# Replacements in an antibody Fv against the putative esterase Rv1847

The target is the bacterial putative esterase Rv1847.

Target sequence: MQPSPDSPAPLNVTVPFDSELGLQFTELGPDGARAQLDVRPKLLQLTGVVHGGVYCAMIESIASMAAFAWLNSHGEGGSVVGVNNNTDFVRSISSGMVYGTAEPLHRGRRQQLWLVTITDDTDRVVARGQVRLQNLEARP

Starting Fv, numbered sequentially along each of its heavy and light chains: VH: EVQLQQSGAELVRPGALVKLSCKASGFTSTRLIFHWVKQRPEQGLEWIGWIFLESGIVIYDPRFRGKASITADTSSNTAYLQLSSLTSEDAAVYYCATDDLERKVPMQYWGQGTTLTVSA VL: DIQMTQSPSSLFASLGGKVTITCKASQDIDDYLAWFQHKPGKGPRLLIHYASTLQPGIPSRFSGSGSGRDYSFSISNLEPEDIATYYCLQYYSHHTFGGGTKLEIK

This is the structural model for those sequences.
């Protein structure tokens, strides 16, 4: 195993909503995904900490991309849609980088379940959620 | 039917960089997944990675991260494989392949292969 | 990483005979296994996907079976055109080819 660079380079992947959040994927594969996000003032809620909805959106996107990668390893050509997002908010922060990591809990023919953990730059858990996704057939 | 046309043979020097291409034609969908596969003599087939043409999403075998870069041009239905810091171990025939997404079949269509020779 | 162990690495067989090639995965791959035929100077040819589903246009003397981690591929009534190298491919997670089996017919 080679050591990672000091800071993983973002992948050249453009997703419209992720771009609005500033979410950048750094690793993507059928067995997991990693992403990062720089906390900007526009992401803060009324009392000055990151809005919980930001973590929900990160968790949803990171899980969906990993699920997409796994589904499309099989020649399916399909898409995935989230059907449940259950996110716990563990720690408040107001600045710095957050990092998301997806790992699979279940990868089935019809549904997938993914666990996403969000950490800060000192590797403390900030939020964690499970996303259940429905595999959809390929569209023309 | 999908047909895959690969770029011609390459002769390159160690340490150089090369970019191979694979153009798809004769298909009925804009949703294409291109795979790149390496074959060295006596080593069999090695999967490098795939790219989803429409989005540019790329997945690599971990062994090829840092060696291979896969990109695409959606306007020409062309995928590219760039190989860097070439050594004799990179000398191989490189194939591209696409899935048949309608029939859910992996790597149904294959190009003719591109021979890469690395001169010592 | 899922590793694929394909056996044997080479085979000699007689015309009209039958051969069997096996692939063992390092973990359960849920039937996401394909078999390819590869002849010199051409791209590989997909014969079977999803462990046992024969591709259109491929003769029925080719067959695949297995589940979980253990998969088999057979050719019956061998013909001269079957001289080739055969590969399994797992496509459950990333993609991994087996080491290949070179078939020669005497």
């Amino acid at each position: 195993m080679q050591p990672s660079p000091d800071s993983p380079a973002p992948l050249n992947v453009t997703v419209p909503f992720d771009s609005e959040l500033g979410l950048q994927f750094t690793e993507l594969g059928p067995d997991g995904a990693r992403a990062q996000l720089d906390v900007r003032p526009k992401l803060l809620q009324l009392t000055g900490v990151v809005h919980g909805g930001v973590y929900c959106a990160m968790i949803e996107s990171i899980a969906s991309m990993a699920a997409f990668a796994w589904l499309n390893s099989h020649g399916e050509g399909g898409s995935v849609v989230g059907v449940n997002n259950n996110t716990d908010f563990v720690r408040s922060i107001s600045s710095g980088m957050v990092y998301g990591t997806a790992e699979p809990l279940h990868r089935g023919r019809r549904q997938q379940l993914w666990l996403v953990t969000i950490t800060d730059d000192t590797d403390r858990v900030v939020a964690r959620g499970q996303v259940r996704l429905q595999n959809l057939e390929a569209r023309p | 039917e999908v047909q895959l046309q690969q770029s011609g043979a390459e002769l390159v020097r160690p340490g150089a960089l090369v970019k191979l291409s694979c153009k798809a034609s004769g298909f009925t969908s804009t949703r294409l997944i291109f795979h790149w596969v390496k074959q060295r003599p006596e080593q069999g087939l090695e999967w490098i990675g795939w790219i989803f043409l429409e989005s540019g999403i790329v997945i690599y075998d971990p062994r090829f991260r840092g060696k291979a870069s896969i990109t695409a041009d959606t306007s020409s239905n062309t995928a590219y494989l760039q190989l860097s810091s070439l050594t004799s171990e990179d000398a191989a025939v490189y194939y591209c392949a696409t899935d048949d997404l309608e029939r859910k079949v992996p790597m149904q269509y294959w190009g003719q292969g591109t021979t890469l020779t690395v001169s010592a | 990483d899922i590793q694929m162990t394909q056996s044997p690495s080479s085979l000699f067989a007689s015309l009209g005979g039958k051969v069997t090639i096996t692939c063992k995965a390092s973990q359960d791959i849920d039937d996401y296994l394909a078999w390819f035929q590869h002849k010199p100077g051409k791209g590989p040819r997909l014969l079977i996907h999803y462990a046992s589903t024969l591709q259109p246009g491929i003769p029925s003397r080719f067959s695949g079976s297995g589940s979980g981690r253990d998969y088999s591929f057979s050719i019956s009534n061998l013909e001269p055109e079957d001289i080739a190298t055969y590969y399994c491919l797992q496509y459950y997670s990333h993609h991994t080819f087996g080491g290949g089996t070179k078939l020669e017919i005497k």

All structures and binding changes here are computed predictions, not laboratory measurements.

## Heavy L101M

The predicted result for heavy L101M is a setback, and the starting design remains the reference, the design that a candidate has to beat. Heavy Leu101, in CDR-H3, lies against Gly75 and Gly77 in a target loop. Methionine finds no lasting hold there, and a new hydrogen bond from light Tyr32 to target Glu76 does not make up the difference. Glycines leave the backbone exposed, and a compact, branched leucine may settle on such a surface more readily than a flexible methionine.

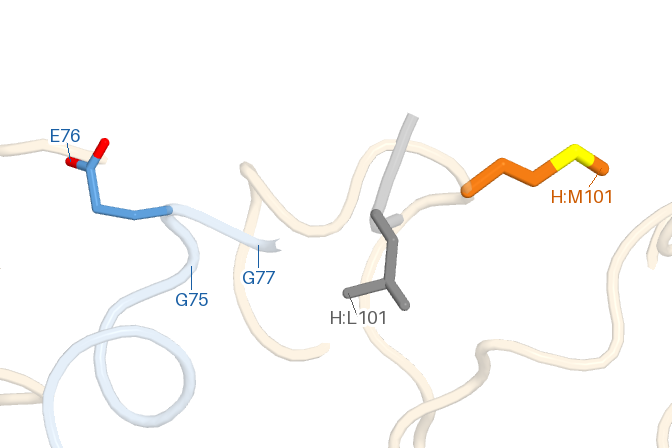
Heavy L101M beside target Gly75, Glu76 and Gly77, with the old side chain in gray, the new one in orange and target residues in blue. Throughout, dashed lines are the polar contacts of just the one model drawn; a bond that most other predictions lack is treated as absent in the text.

## Heavy I33L/V58P

Against the reference, heavy I33L/V58P is predicted to make the Fv a poorer binder, so neither replacement is kept. Heavy Ile33 in CDR-H1 rests against target Asn72, which leucine only grazes. Heavy position 58, in CDR-H2, hardly reaches target Leu28 as either valine or proline.

Elsewhere, the backbone of light Tyr92 gains a hydrogen bond to target Ser73, but heavy Ile57 loses target Phe68 and heavy Asp99 loses target Gly75. Proline restricts the backbone and could displace its neighbour, heavy Ile57, although the effects of the two replacements cannot be separated.

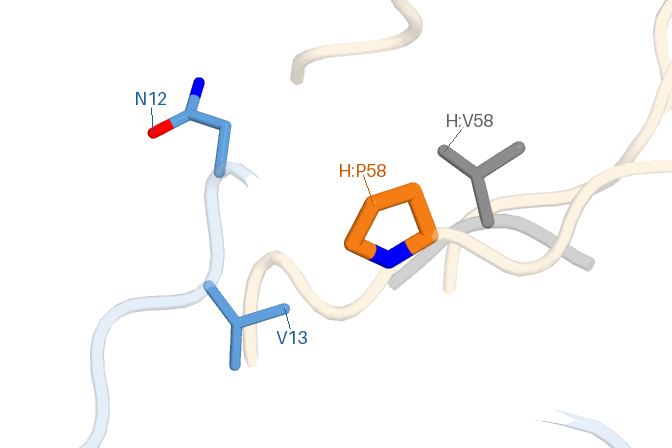
Heavy V58P with target Asn12 and Val13.

## Heavy V58T

Predicted binding after heavy V58T is about the same, and the reference keeps its valine. Threonine has nearly the same shape, with a hydroxyl in place of a methyl group. The marginal contact with target Leu28 disappears, which suggests that it contributes little.

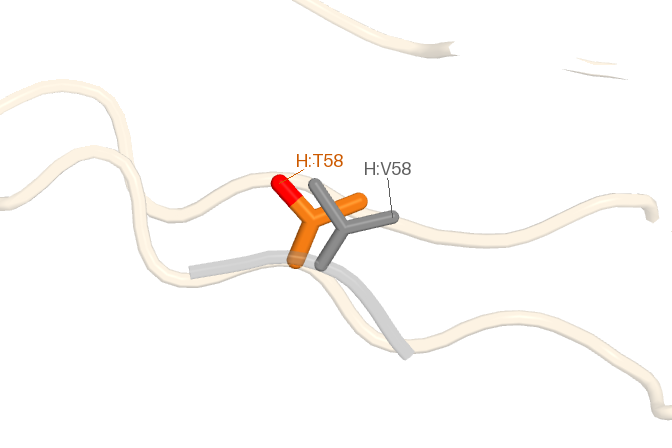
Heavy V58T, with no target residue near enough to be drawn.

## Light Y91W

After light Y91W, the Fv is expected to bind far more loosely, and the candidate is dropped. Light Tyr91, in CDR-L3, sits against target His74. With tryptophan, the Fv cannot be placed reliably on the target, so there are no new contacts to interpret. One possibility is that the larger, fused ring does not fit the space beside the histidine.

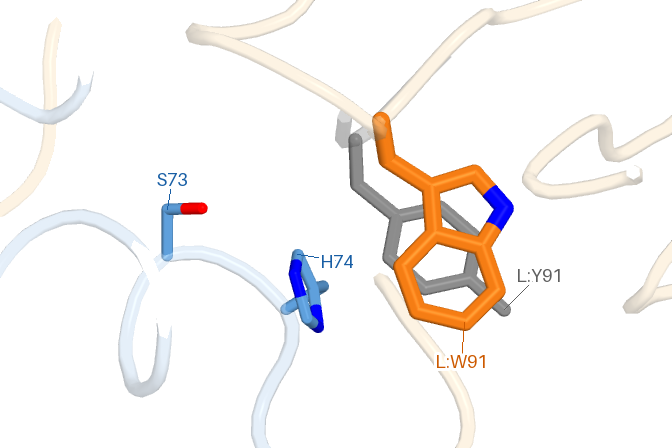
Light Y91W with target Ser73 and His74.

## Heavy F52W/light Y32I

Adding heavy F52W/light Y32I is predicted to make binding much weaker, and the reference stays as it is. Both replacements alter aromatic contacts: heavy Phe52 in CDR-H2 meets target Phe68, and light Tyr32 in CDR-L1 meets target His74. The modelled complex becomes too uncertain to show what the new side chains do. Added bulk at the first site, loss of a ring at the second, or both could be responsible.

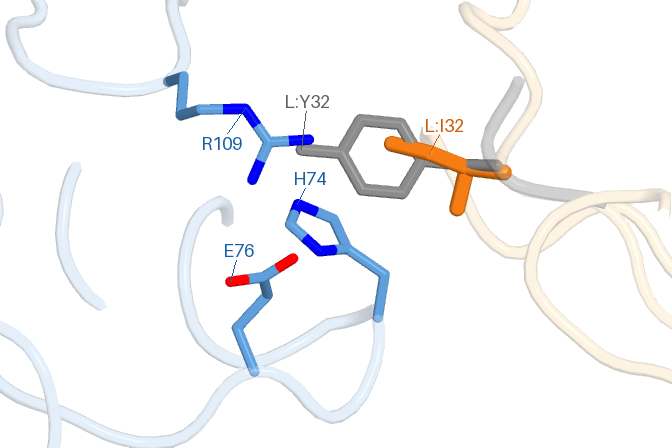
Light Y32I with target His74, Glu76 and Arg109.

## Light H94Y

The predicted result for light H94Y is an improvement, and this candidate becomes the reference. Histidine and tyrosine at this CDR-L3 position both lie against Pro30 in a target loop. Aromatic rings often pair well with proline, and tyrosine may offer it a broader face than histidine does. Light Tyr50 in CDR-L2 also gains a hydrogen bond to target Arg109, so part of the benefit may come from a small shift in how the light chain sits.

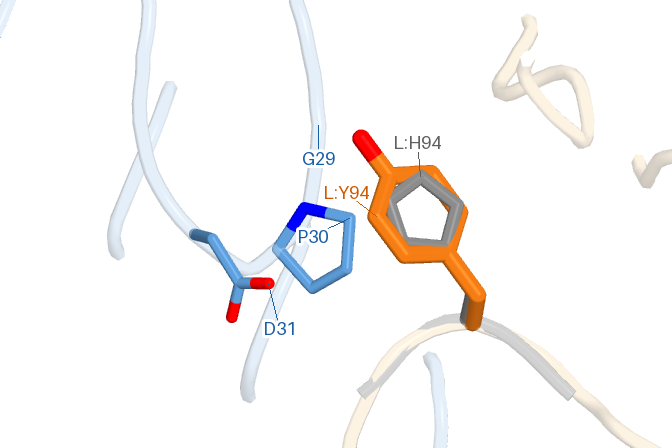
Light H94Y with target Gly29, Pro30 and Asp31.

## Heavy P106I

Against the reference, heavy P106I is predicted to make the Fv a better binder, and it is carried forward with light H94Y. Heavy Pro106 in CDR-H3 makes no consistent contact with the target, whereas isoleucine reaches target His74. That histidine already touches light Tyr32 and Tyr91, so the new hydrophobic side chain probably helps to enclose it. Removing proline may also give the CDR-H3 backbone more freedom to fit the target loop.

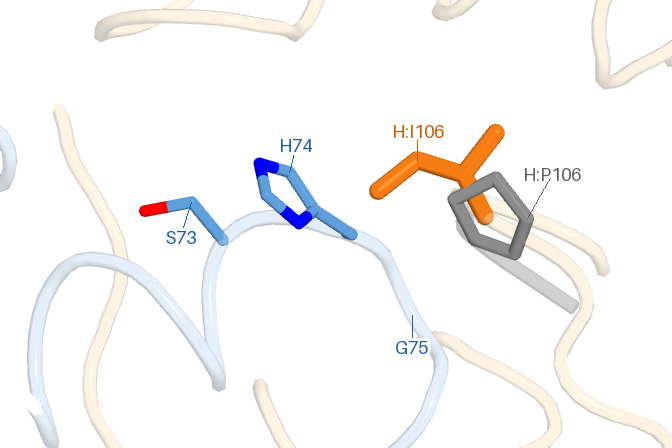
Heavy P106I with target Ser73, His74 and Gly75.

## Light Y91F

Computed binding after light Y91F is essentially unchanged, so tyrosine stays. Phenylalanine preserves both the packing against target His74 and the backbone hydrogen bond to it. The tyrosine hydroxyl therefore appears dispensable. Taken with the tryptophan candidate, this suggests that the site suits a single six-membered ring.

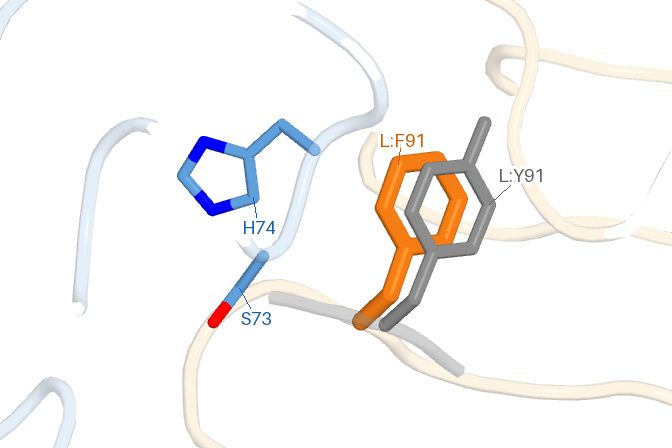
Light Y91F with target Ser73 and His74.

## Heavy F52V/S55L

After heavy F52V/S55L, the Fv is expected to bind more tightly, and both CDR-H2 replacements join the reference. Heavy Val52 is smaller than the phenylalanine it replaces but still touches Phe68 on the target helix. Heavy Leu55 reaches the same ring, where serine had no stable contact. Heavy Trp50 also gains a contact with target Ala69.

Two aliphatic side chains may cover the target's nonpolar ring better than phenylalanine and serine do, and the smaller valine may let the helix sit closer. Neither replacement is tried alone, so the credit belongs to the pair.

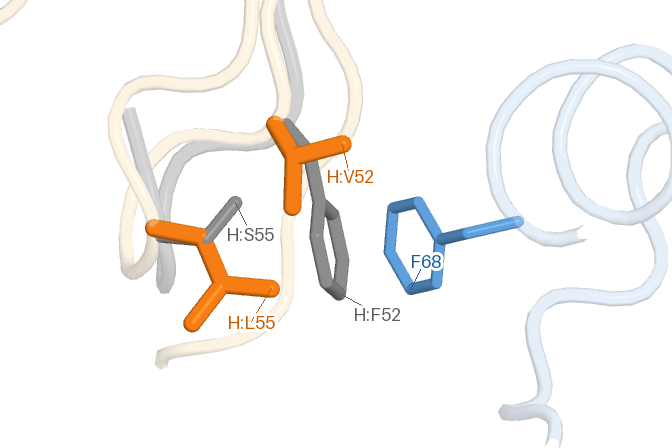
Heavy F52V/S55L with target Phe68.

## Light Y32S

Adding light Y32S is predicted to weaken binding greatly, and tyrosine is retained. Its ring lies against target His74, which the short serine scarcely reaches. The losses extend to CDR-H3: heavy Asp99 and Leu101 come away from target Gly75, and heavy Val105 loses its backbone-to-backbone hydrogen bond with that glycine.

Light Tyr32 thus seems to help hold the target loop where the heavy chain can grip it. The earlier candidate containing light Y32I fits this reading, although it also carries a second replacement.

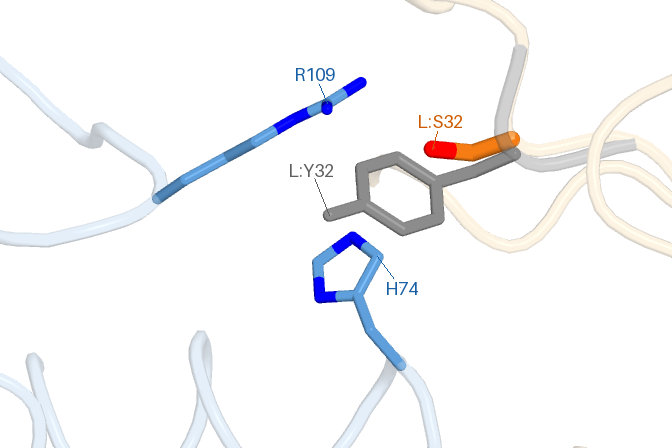
Light Y32S with target His74 and Arg109.

## Light Y94T

The predicted result for light Y94T is a large setback, and it is not carried forward. In the current reference, light Tyr94 spans target Gly29 and Pro30. Threonine touches only the proline, and light Tyr50 also loses its packing against target Arg109. A short, polar side chain probably cannot cover this stretch of loop as a flat ring does.

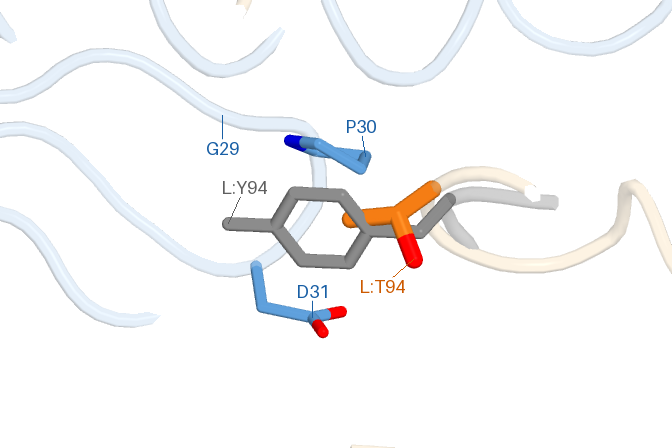
Light Y94T with target Gly29, Pro30 and Asp31.

## Light Y92F

Against the reference, light Y92F is predicted to leave binding much as it is, and the replacement is not adopted. Either residue at this CDR-L3 position rests on target Trp70 and forms backbone hydrogen bonds to target Trp70 and His74. Those bonds do not involve the hydroxyl, which may explain the tolerance. Phenylalanine also touches target Arg107, with no clear computed benefit.

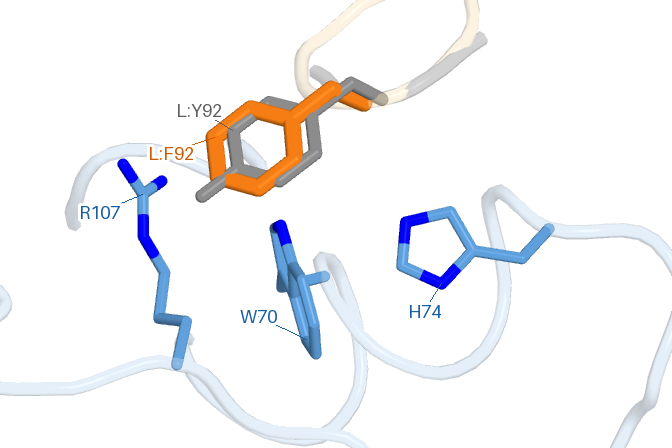
Light Y92F with target Trp70, His74 and Arg107.

## Heavy I59D

Predicted binding after heavy I59D is far weaker, and the reference keeps isoleucine. Heavy Ile59 in CDR-H2 sits on a largely nonpolar patch formed by target Leu28, Gly29 and Ala69. The aspartate candidate has no dependable modelled arrangement on the target, so its contacts are unknown. A likely cause is the cost of stripping water from a carboxylate on a patch that offers no positive partner, together with the loss of hydrophobic packing.

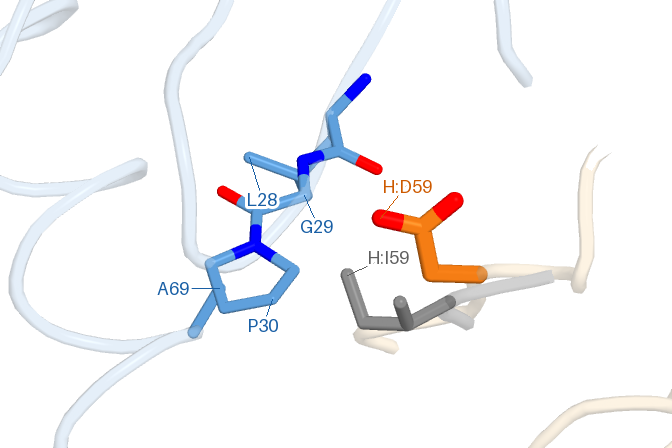
Heavy I59D overlaid on the reference's pose, with target Leu28, Gly29, Pro30 and Ala69.

## Light Y94L

After light Y94L, the Fv is expected to bind more loosely, so tyrosine stays. Leucine keeps the contact with target Pro30 but not Gly29, and light Tyr92 no longer rests on target Trp70. The predicted loss is smaller than with threonine, perhaps because leucine supplies more nonpolar surface. Hydrophobicity alone, however, does not seem to substitute for the tyrosine ring.

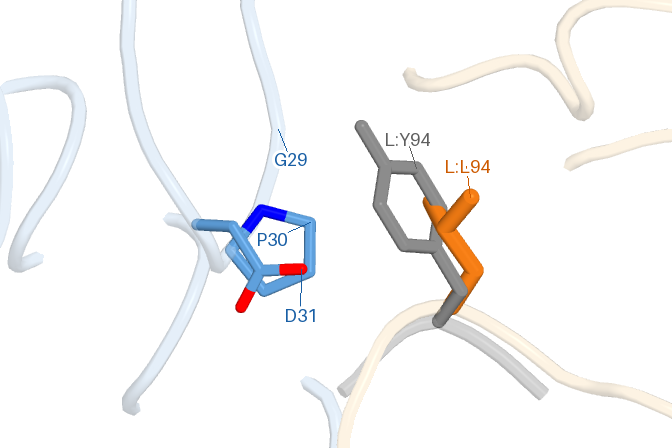
Light Y94L with target Gly29, Pro30 and Asp31.

## Heavy F52V/S55L/P106I with light H94Y

The best design overall carries these four replacements. It is predicted to bind far better than the starting Fv, and its interface is modelled with confidence.

Final sequence: VH: EVQLQQSGAELVRPGALVKLSCKASGFTSTRLIFHWVKQRPEQGLEWIGWIVLELGIVIYDPRFRGKASITADTSSNTAYLQLSSLTSEDAAVYYCATDDLERKVIMQYWGQGTTLTVSA VL: DIQMTQSPSSLFASLGGKVTITCKASQDIDDYLAWFQHKPGKGPRLLIHYASTLQPGIPSRFSGSGSGRDYSFSISNLEPEDIATYYCLQYYSYHTFGGGTKLEIK

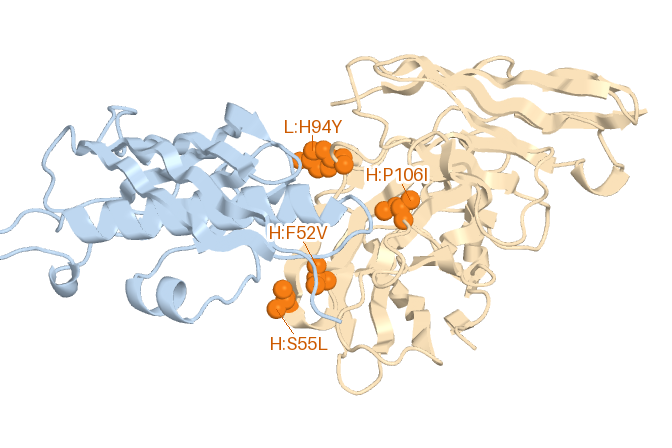
The whole final complex, with the target in pale blue, the Fv in pale orange and the side chains that differ from the start as orange spheres.

## What the predictions favor against Rv1847

The predictions favor enclosing the target loop from His74 to Gly77. Light Tyr32, light Tyr91 and heavy Ile106 surround the histidine, while heavy Asp99, Leu101 and the backbone of heavy Val105 hold target Gly75. The preferred side chains are tyrosine at light 32, tyrosine or phenylalanine at light 91, and branched hydrophobic residues at heavy 101 and 106.

Along the target helix, they favor a nonpolar CDR-H2. Heavy Val52, Leu55 and Ile57 gather around target Phe68, heavy Trp50 covers target Ala69, Asn72 and Ser73, and heavy Ile59 bridges target Leu28, Gly29 and Ala69. Over target Gly29 and Pro30, tyrosine at light 94 does better than histidine, leucine or threonine.

Polar contacts complete the modelled interface, although no candidate tests them directly: light Ser93 with target Asp31, light His95 with target Ser73, light Tyr50 with target Arg109, and a salt bridge from heavy Lys104 to target Glu137. The hydroxyls of light Tyr91 and Tyr92 each appear optional, and heavy 58 accepts valine or threonine.

The predictions argue against methionine at heavy 101, and most strongly against aspartate at heavy 59, tryptophan at light 91, and small polar side chains in place of the rings at light 32 and 94.